The target is an SGNH/GDSL hydrolase family protein from Micrococcaceae.

Target sequence: MLEGDIEATAFPRLRQELPTHDVLILDIVDERLGVYELAPGKYLTRSMELISSKLIGKQPVTPRLIEFGSDEHYGLWTRSVDMLVDVVKHGGIPVFALLPPWSEKSIQGEDLTWHSVSVDLMNNKYARYNEYLVQSEFTVVTVPDEEALGDAEHKWGLAPFHYTESVYESLRDQILVGVSS

Starting binder sequence: SASSFVFFSILVVLVDMRNRRIFFKREGGSTISISAEDLLARLDEDEDEDEDEDEDLADFELLAEIARALLRR

Co-folded model of the target and the binder:
């Protein structure tokens, strides 16, 4: 799984697969964890999959973490988005970007944070990333700030990006309308 | 320079509505192919979350819930 990420082979495979699929969807929640620089010019998203693999602990030197929201992270990310856009703009299937804001409150009324960081601060960090996707070839799917609510009964627990069922249903419905157009 | 640049991955999901399959794909060639029914089963599993490492499975959940909903009809 991670071997492909290290060797940067995803674009050829994605280009080949688009014609055999009906829709592509993406989000940018994983970006919150930052990016490791494994070697000059070689970057890898700090995903939970990567962390669970323990591959970072096996490196001879701890990789530099490039934090989400930094100018450096944003710059690397926009280059990656530009390459993705180049692949999908000729792919002939609809492409949606899911950009619901992080929830400041649960439907139960609880105020939410993420690792002691305010949701407002995180949504401010997301702002230029969201704007970049809005200006690109993607169809953006979202909900208003006041509709983005967390759910203490969510199966994976309470978090600003663990939403009520109504949020998931709203995003789904918007995609279904777009796919039918 | 493009020749010195290796992408950090962006997580995408490709949906095959006819065969009811979902493909989670990271830039860099990572791919998980799963049926709508198996995805639902994984999303219903109770997993302990690492508070320090965050809910990576929850990130899959947003894309996975929407992909699954697209296949349910």
């Amino acid at each position: 799984m991670l071997e492909g990420d290290i060797e940067a082979t995803a674009f050829p495979r994605l280009r080949q697969e688009l014609p055999t699929h009906d829709v592509l969807i993406l989000d940018i929640v994983d970006e919150r964890l930052g990016v490791y620089e494994l070697a000059p010019g070689k970057y890898l998203t700090r995903s939970m999959e990567l962390i669970s693999s323990k591959l970072i602990g096996k490196q001879p030197v701890t990789p530099r973490l490039i934090e989400f929201g930094s100018d450096e992270h944003y710059g690397l990310w926009t280059r990656s988005v530009d390459m993705l856009v180049d692949v999908v703009k000729h792919g002939g299937i609809p492409v949606f970007a899911l950009l619901p804001p992080w929830s400041e409150k649960s439907i139960q009324g609880e105020d939410l944070t993420w690792h002691s960081v305010s949701v407002d601060l995180m949504n401010n960090k997301y702002a230029r990333y969201n704007e970049y996707l809005v200006q690109s070839e993607f169809t953006v799917v979202t909900v208003p700030d006041e509709e983005a609510l967390g759910d203490a009964e969510h199966k994976w627990g309470l978090a600003p990006f663990h939403y009520t069922e109504s949020v998931y249903e709203s995003l789904r419905d918007q995609i279904l309308v777009g796919v039918s157009s | 320079s493009a020749s010195s640049f290796v992408f950090f991955s962006i997580l995408v999901v490709l949906v095959d509505m006819r065969n009811r399959r979902i493909f989670f794909k990271r830039e860099g060639g990572s791919t998980i192919s799963i049926s709508a029914e198996d995805l639902l089963a994984r999303l219903d599993e109770d997993e302990d979350e690492d508070e320090d490492e965050d809910e990576d499975l929850a990130d899959f959940e947003l894309l996975a819930e929407i992909a699954r909903a697209l296949l349910r009809r």

All the structures and binding effects that follow are computed predictions, not measurements.

## Round 1: positions 7 and 69

We begin by changing the binder's Phe7 to Pro and Ala69 to Leu. Phe7, in a loop, rests against the target's Phe11 and Ser80, while Ala69, in the third helix, touches its Arg172.

The pair comes out ahead in the prediction, and we keep both changes. Pro7 only grazes Ser80, but Leu69 spreads across the target's Tyr168, Glu169 and Arg172. Leucine may bury more surface and proline may stiffen the loop, though we cannot divide the credit.

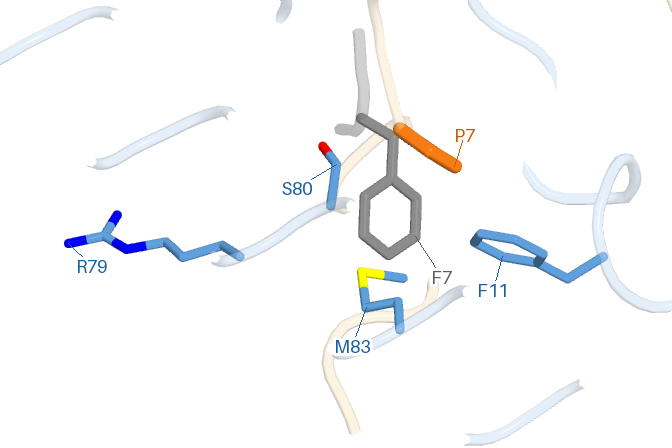
Phe7 to Pro near the target's Phe11, Ser80 and Met83, with the old side chain gray, the new one orange and target residues blue. Dashes in these pictures mark polar contacts in a single prediction; the description keeps to bonds found in a majority of the models.

## Round 2: positions 46 and 65

Next come Asp46 to Tyr and Glu65 to Gln. The binder's loop residue Asp46 touches the target's Lys155. Glu65, in the third helix, lies on the target's Tyr168, near the similarly charged Glu165.

Predicted binding is about the same, so neither change stays. Both new side chains reach the target's Trp156, and Gln65 still touches Tyr168. Removing a likely repulsion brings no net benefit in this pairing.

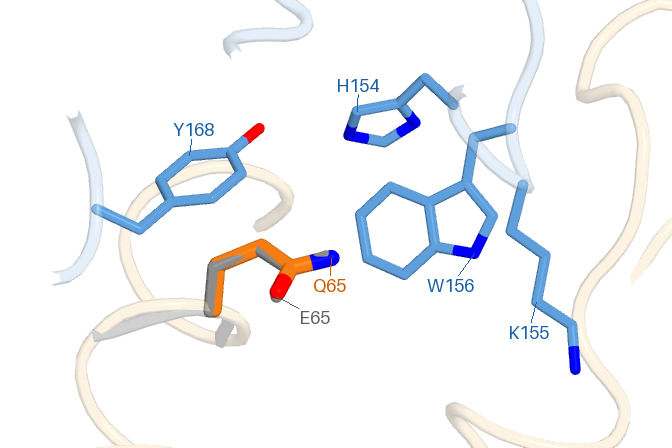
Glu65 to Gln beside the target's Trp156 and Tyr168.

## Round 3: positions 14 and 17

Now we try Leu14 to Met and Met17 to Tyr. The binder's Leu14, in its first strand, nestles among the target's Leu14, Glu17, Leu18, His21 and Leu24. Loop residue Met17 touches the target's Asp22 and hydrogen-bonds to it through the backbone.

This version is predicted to bind worse and is dropped. Both replacements keep the same partners, so their contacts do not explain the loss.

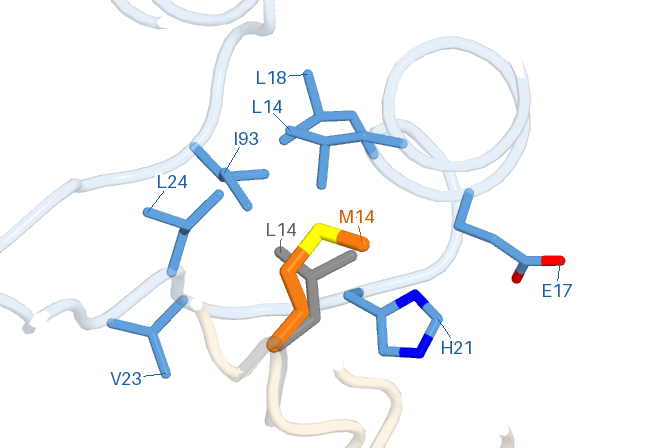
Leu14 to Met among the target's Leu14, Leu18, His21 and Leu24.

## Round 4: positions 27 and 42

Here the changes are Glu27 to Asn and Arg42 to Lys. The binder's Glu27, in a loop, hydrogen-bonds to the side chain and backbone of the target's Thr45. Arg42, in the first helix, just brushes the target's Lys155.

The prediction hardly moves, and we keep neither. Asn27 retains the bond to Thr45's backbone and touches the target's Ser47, while Lys42 has no lasting contact. Glutamate's charge seems dispensable here.

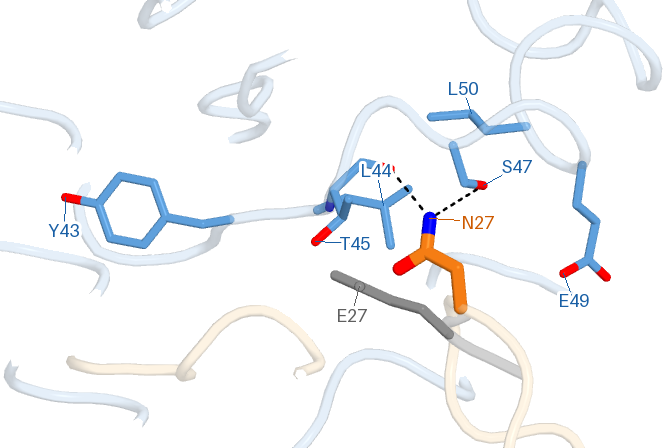
Glu27 to Asn near the target's Thr45 and Ser47.

## Round 5: positions 8 and 59

We change two binder loop residues, Phe8 to Tyr and Asp59 to Ile. Phe8 sits against the target's Val35, His73, Leu76 and Trp77, with a backbone hydrogen bond to Ser80. Asp59 lies near the target's acidic Asp30 and Glu49, yet hydrogen-bonds to the backbone of Met48 and Glu49.

The design comes out behind in the prediction and is set aside. The binder shifts, moving Tyr8 to the target's Tyr43, Leu44 and Thr45, and Ile59 to its Asp27. The added hydroxyl may not fit the largely nonpolar pocket, and isoleucine's side chain cannot hydrogen-bond. Either could be responsible.

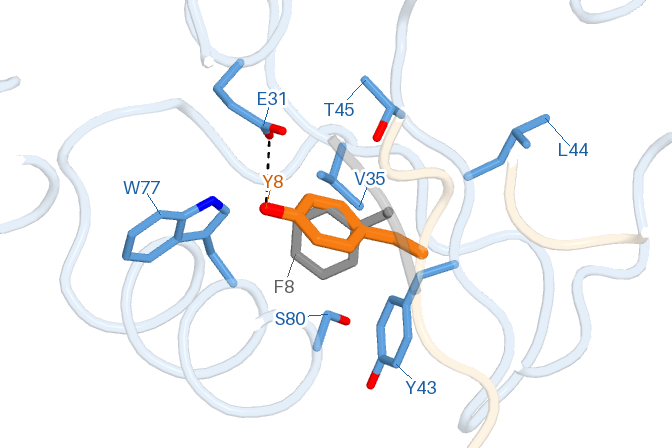
Phe8 to Tyr, with the target's Val35, Tyr43, Thr45 and Trp77.

## Round 6: positions 17 and 59

This round pairs Met17 to Gln with Asp59 to Glu. The binder's Met17 meets the target's Asp22, and Asp59 bonds to the backbone of its Met48 and Glu49.

Together they are predicted to destabilize the complex, so both go. The modelled placement is too uncertain to assign new contacts. Glutamate may be too long for aspartate's hydrogen bonds, but that is only a guess.

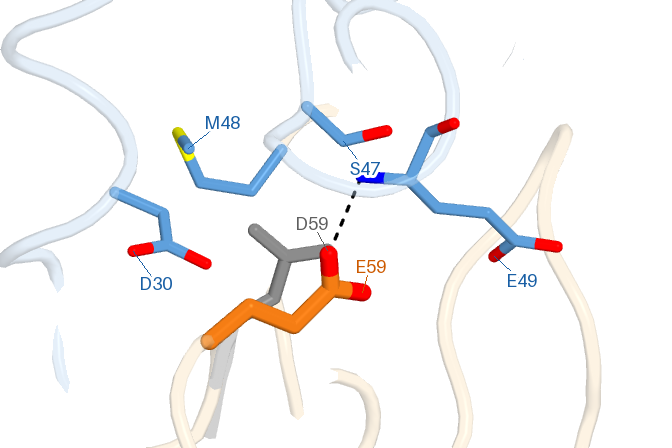
Asp59 to Glu beside the target's Asp30, Met48 and Glu49.

## Round 7: positions 2 and 27

Now take Ala2 to Phe and Glu27 to Leu, both in binder loops. Ala2 has no consistent contact, and Glu27 hydrogen-bonds to the target's Thr45.

The pair is predicted to bind far better and joins the best design so far. Phe2 only skims the target's Leu38 and Leu44. Leu27 leaves Thr45 for a hydrophobic patch formed by the target's Phe11, Leu14 and Leu84. Covering that patch is a plausible source of the gain, and would fit the lack of improvement with polar asparagine, though Phe2 may contribute.

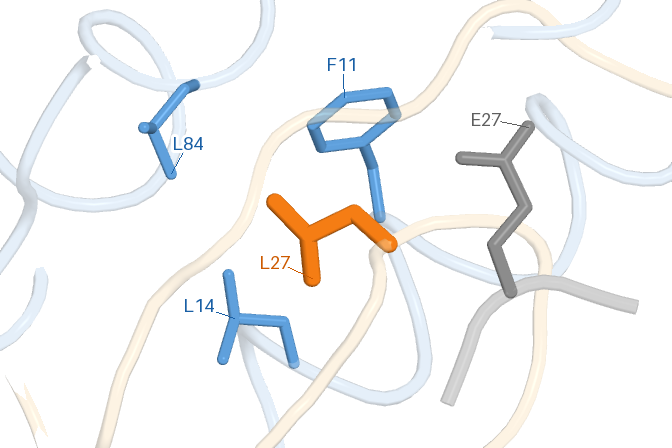
Glu27 to Leu by the target's Phe11, Leu14 and Leu84, with the old binder overlaid on the new pose.

## Round 8: positions 6 and 16

We turn to Val6 to Phe and Asp16 to Ser. The binder's loop residue Val6 lightly touches the target's Tyr43. Asp16, in the first strand, sits near the target's Asp22, another negative charge.

The result falls far behind in the prediction and is discarded. Phe6 meets the target's Met83 and Ser16 its His21, while the binder's Met17 no longer rests on Asp22. Easing a repulsion sounds helpful, but the end of the strand may be disturbed. This pair alone cannot tell us which change is costly.

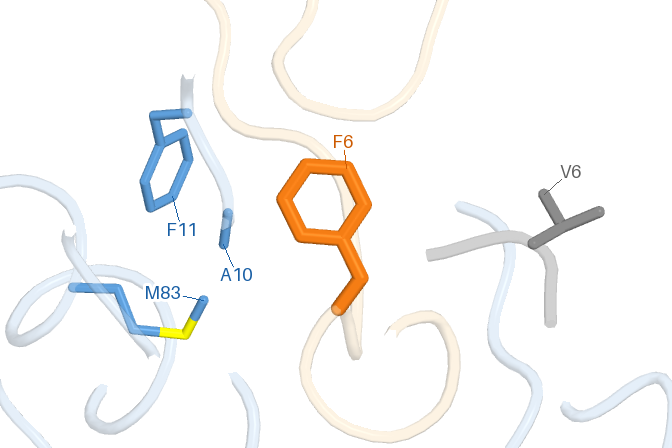
Val6 to Phe near the target's Phe11 and Met83, with the old binder overlaid on the new pose.

## Round 9: positions 62 and 66

In the binder's third helix, we change Leu62 to Arg and Ile66 to Val. Leu62 touches the target's Asp27, Leu98, Pro100 and Tyr168, and Ile66 its Leu98, Tyr168 and Leu171.

Predicted binding is worse, and we keep the original residues. Arg62 forms a salt bridge with the target's Asp27 and hydrogen-bonds to Tyr163 and the backbone of Pro100, but leaves Leu98. Neither new residue touches Tyr168. The polar bonds probably fail to repay the lost hydrophobic packing.

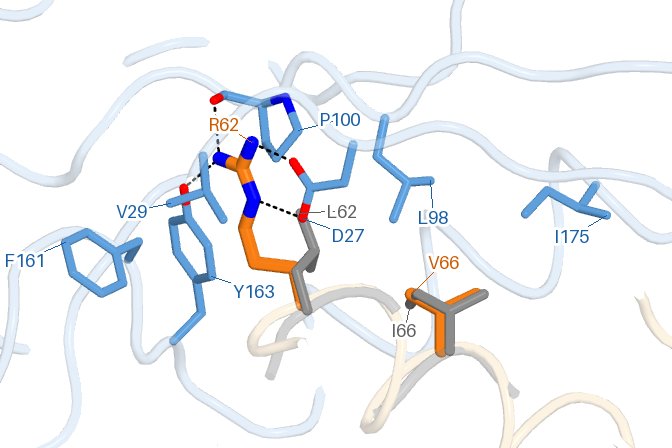
Leu62 to Arg and Ile66 to Val near the target's Asp27, Leu98, Pro100 and Tyr163.

## Round 10: positions 43 and 62

Next we make Leu43 to Glu and Leu62 to Lys. The binder's Leu43, in the first helix, leans on the target's Lys155 and Trp156. Leu62 occupies the site lined by the target's Asp27, Leu98, Pro100 and Tyr168.

These changes are predicted to destabilize the complex greatly, and neither survives. Glu43 loses steady contact, while Lys62 keeps leucine's neighbors and adds a salt bridge to Asp27. Uncovering Trp156 and pulling a charge out of water could each carry a cost.

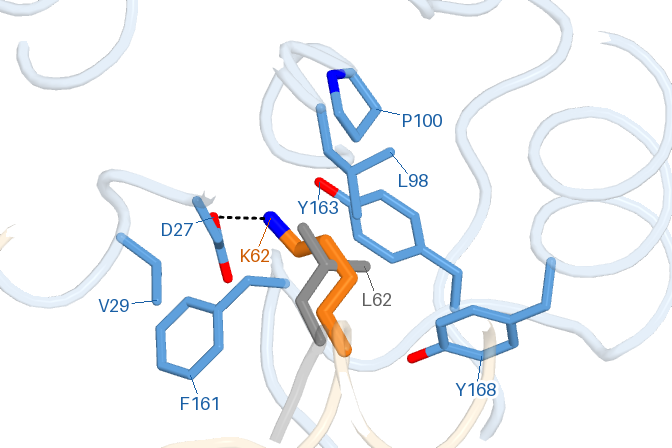
Leu62 to Lys among the target's Asp27, Leu98, Pro100 and Tyr168.

## Round 11: positions 7 and 61

We try Pro7 to Phe, restoring the starting residue, with Glu61 to Asp. The binder's Pro7 now grazes the target's Glu7 and Tyr43. Glu61, in the third helix, touches the target's Trp156 and hydrogen-bonds to its His162.

The combination comes out behind in the prediction, so Pro7 and Glu61 remain. Phe7 touches the target's Ser80, and Asp61 keeps Trp156 and the His162 bond. The binder's Ser9, however, loses a hydrogen bond to the target's Thr45. Proline may help shape that loop, or aspartate may suit the helix less well.

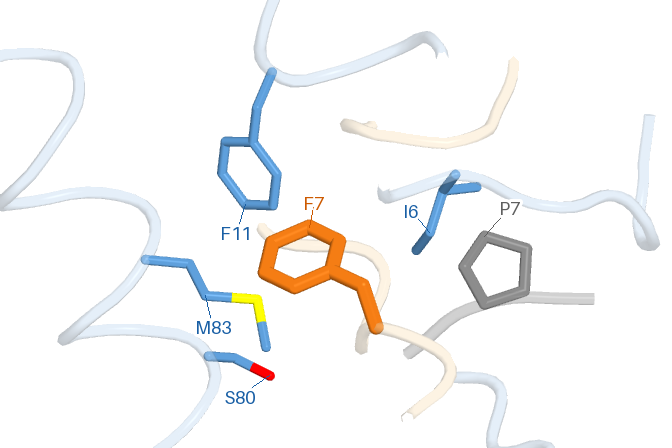
Pro7 to Phe near the target's Ser80 and Met83, with the old binder overlaid on the new pose.

## Round 12: positions 6 and 40

Val6 to Phe returns, this time with Leu40 to Glu. The binder's Val6 makes only glancing contact with the target's Tyr43, and Leu40, in the first helix, has no stable partner on the target.

This design is predicted to bind better, and both changes carry forward. Phe6 settles against the target's Ile6, Phe11 and Met83, while Glu40 still makes no steady contact. The ring on that nonpolar surface is the likelier explanation, although Glu40 could act indirectly. Suspicion for round 8 now shifts toward Ser16.

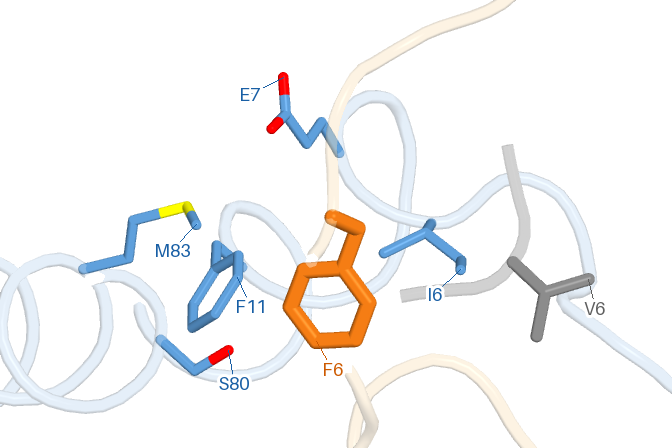
Val6 to Phe against the target's Ile6, Phe11 and Met83, with the old binder overlaid on the new pose.

## Round 13: positions 28 and 69

Consider Gly28 to Leu and Leu69 to Ile. The binder's loop residue Gly28 brushes the target's Met1, Ile6 and Ala10, and Leu69 covers its Tyr168, Glu169 and Arg172.

The prediction puts this pair far behind, and we drop it. Leu28 touches the target's Asp5 and Ile69 keeps leucine's partners, which hardly explains so large a loss. Perhaps the loop needs glycine's flexibility, or isoleucine's branching near the backbone strains the helix.

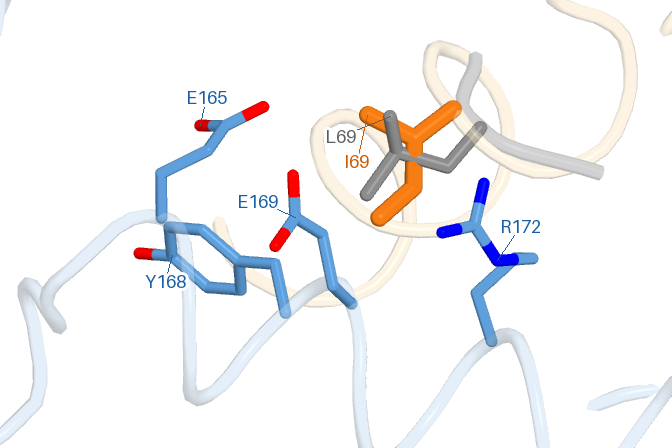
Leu69 to Ile beside the target's Tyr168, Glu169 and Arg172.

## Round 14: positions 16 and 66

Here we combine Asp16 to Ser and Ile66 to Val. The binder's Asp16 neighbors the target's Asp22, and Ile66 fits against its Leu98, Tyr168 and Leu171.

Binding is predicted to be far worse, so neither is kept. There is no reliable placement from which to read contacts. Both changes appeared in earlier setbacks, and either or both may be to blame.

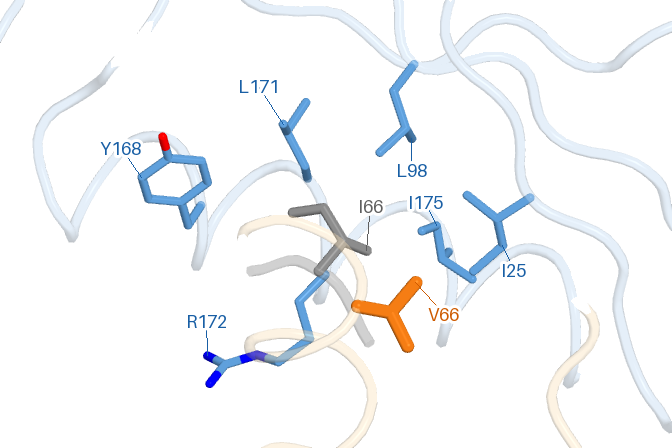
Ile66 to Val among the target's Leu98, Tyr168 and Leu171.

## Round 15: positions 4 and 5

In the binder's opening loop, we make Ser4 to Asp and Phe5 to Met. Ser4 skims the target's Glu7, Gly41 and Lys42, while Phe5 lies on its Tyr43, Leu76 and Arg79.

The design comes out about level in the prediction, and we leave both changes out. Asp4 has no lasting contact, and Met5 only brushes the target's Glu7, Gly41 and Tyr43. Phe5's packing apparently matters less than it looks.

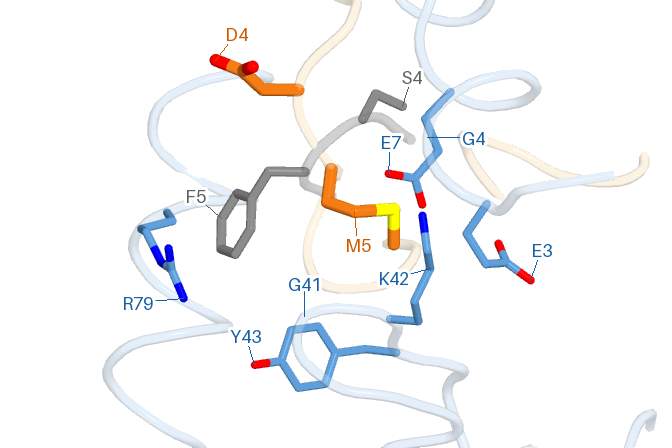
Phe5 to Met and Ser4 to Asp near the target's Glu7, Gly41, Tyr43 and Arg79.

## Round 16: positions 16 and 59

Now we pair Asp16 to Ser with Asp59 to Ser. The binder's Asp16 sits near the target's Asp22. Asp59 lies close to the target's Asp30 and Glu49 and bonds to the backbone of Met48 and Glu49.

The pair is predicted to destabilize the complex sharply and is rejected. Ser16 hydrogen-bonds to the backbone of the target's Thr20, and Ser59 to its Asp30 and Glu49. But the bond to Met48 is gone, as are salt bridges from the binder's Lys25 and Asp54 to the target's Glu17 and Lys155. The aspartates may position their surroundings well enough to outweigh any repulsion.

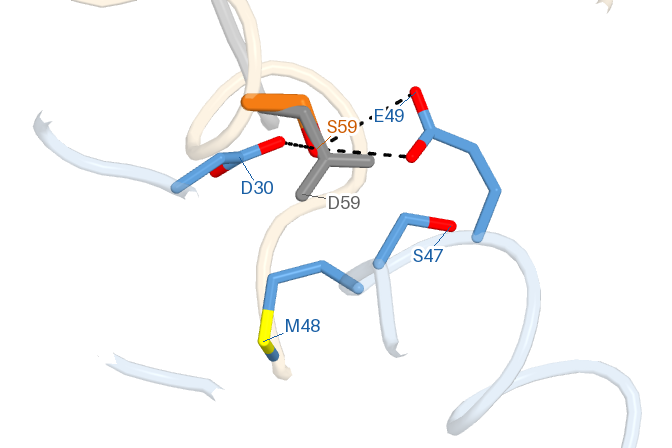
Asp59 to Ser beside the target's Asp30, Met48 and Glu49.

## What this target wants

The best design overall comes from round 12 and is predicted to bind far better than the start. It carries Ala2 to Phe, Val6 to Phe, Phe7 to Pro, Glu27 to Leu, Leu40 to Glu and Ala69 to Leu.

Final binder sequence: SFSSFFPFSILVVLVDMRNRRIFFKRLGGSTISISAEDLEARLDEDEDEDEDEDEDLADFELLAEIARLLLRR

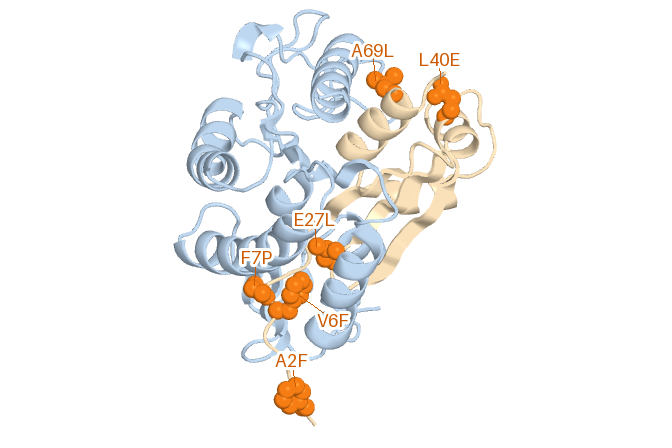
The whole final complex, with the target pale blue, the binder pale orange and side chains that differ from the start as orange spheres.

The predictions favor hydrophobic coverage on both sides of a strand pairing, in which the binder's Val13 and Val15 bond to the backbone of the target's residues 22 to 25. On one side, they favor the binder's Phe6 against the target's Ile6, Phe11 and Met83, followed by Pro7, with Phe8 in the pocket by the target's Trp77 and Leu27 on its Leu14 and Leu84. On the other, they favor the binder's Leu62, Ile66 and Leu69 around the target's Tyr168, and Leu43 on its Trp156.

Since the changes came in pairs, single-position preferences remain inferences. Still, the predictions argue against a positive charge at binder position 62, even with a salt bridge, against shrinking Ile66, and against replacing Met17 or Gly28. They also favor keeping the binder's Asp16 and Asp59: despite their acidic neighbors on the target, every design that replaces either is predicted to bind worse.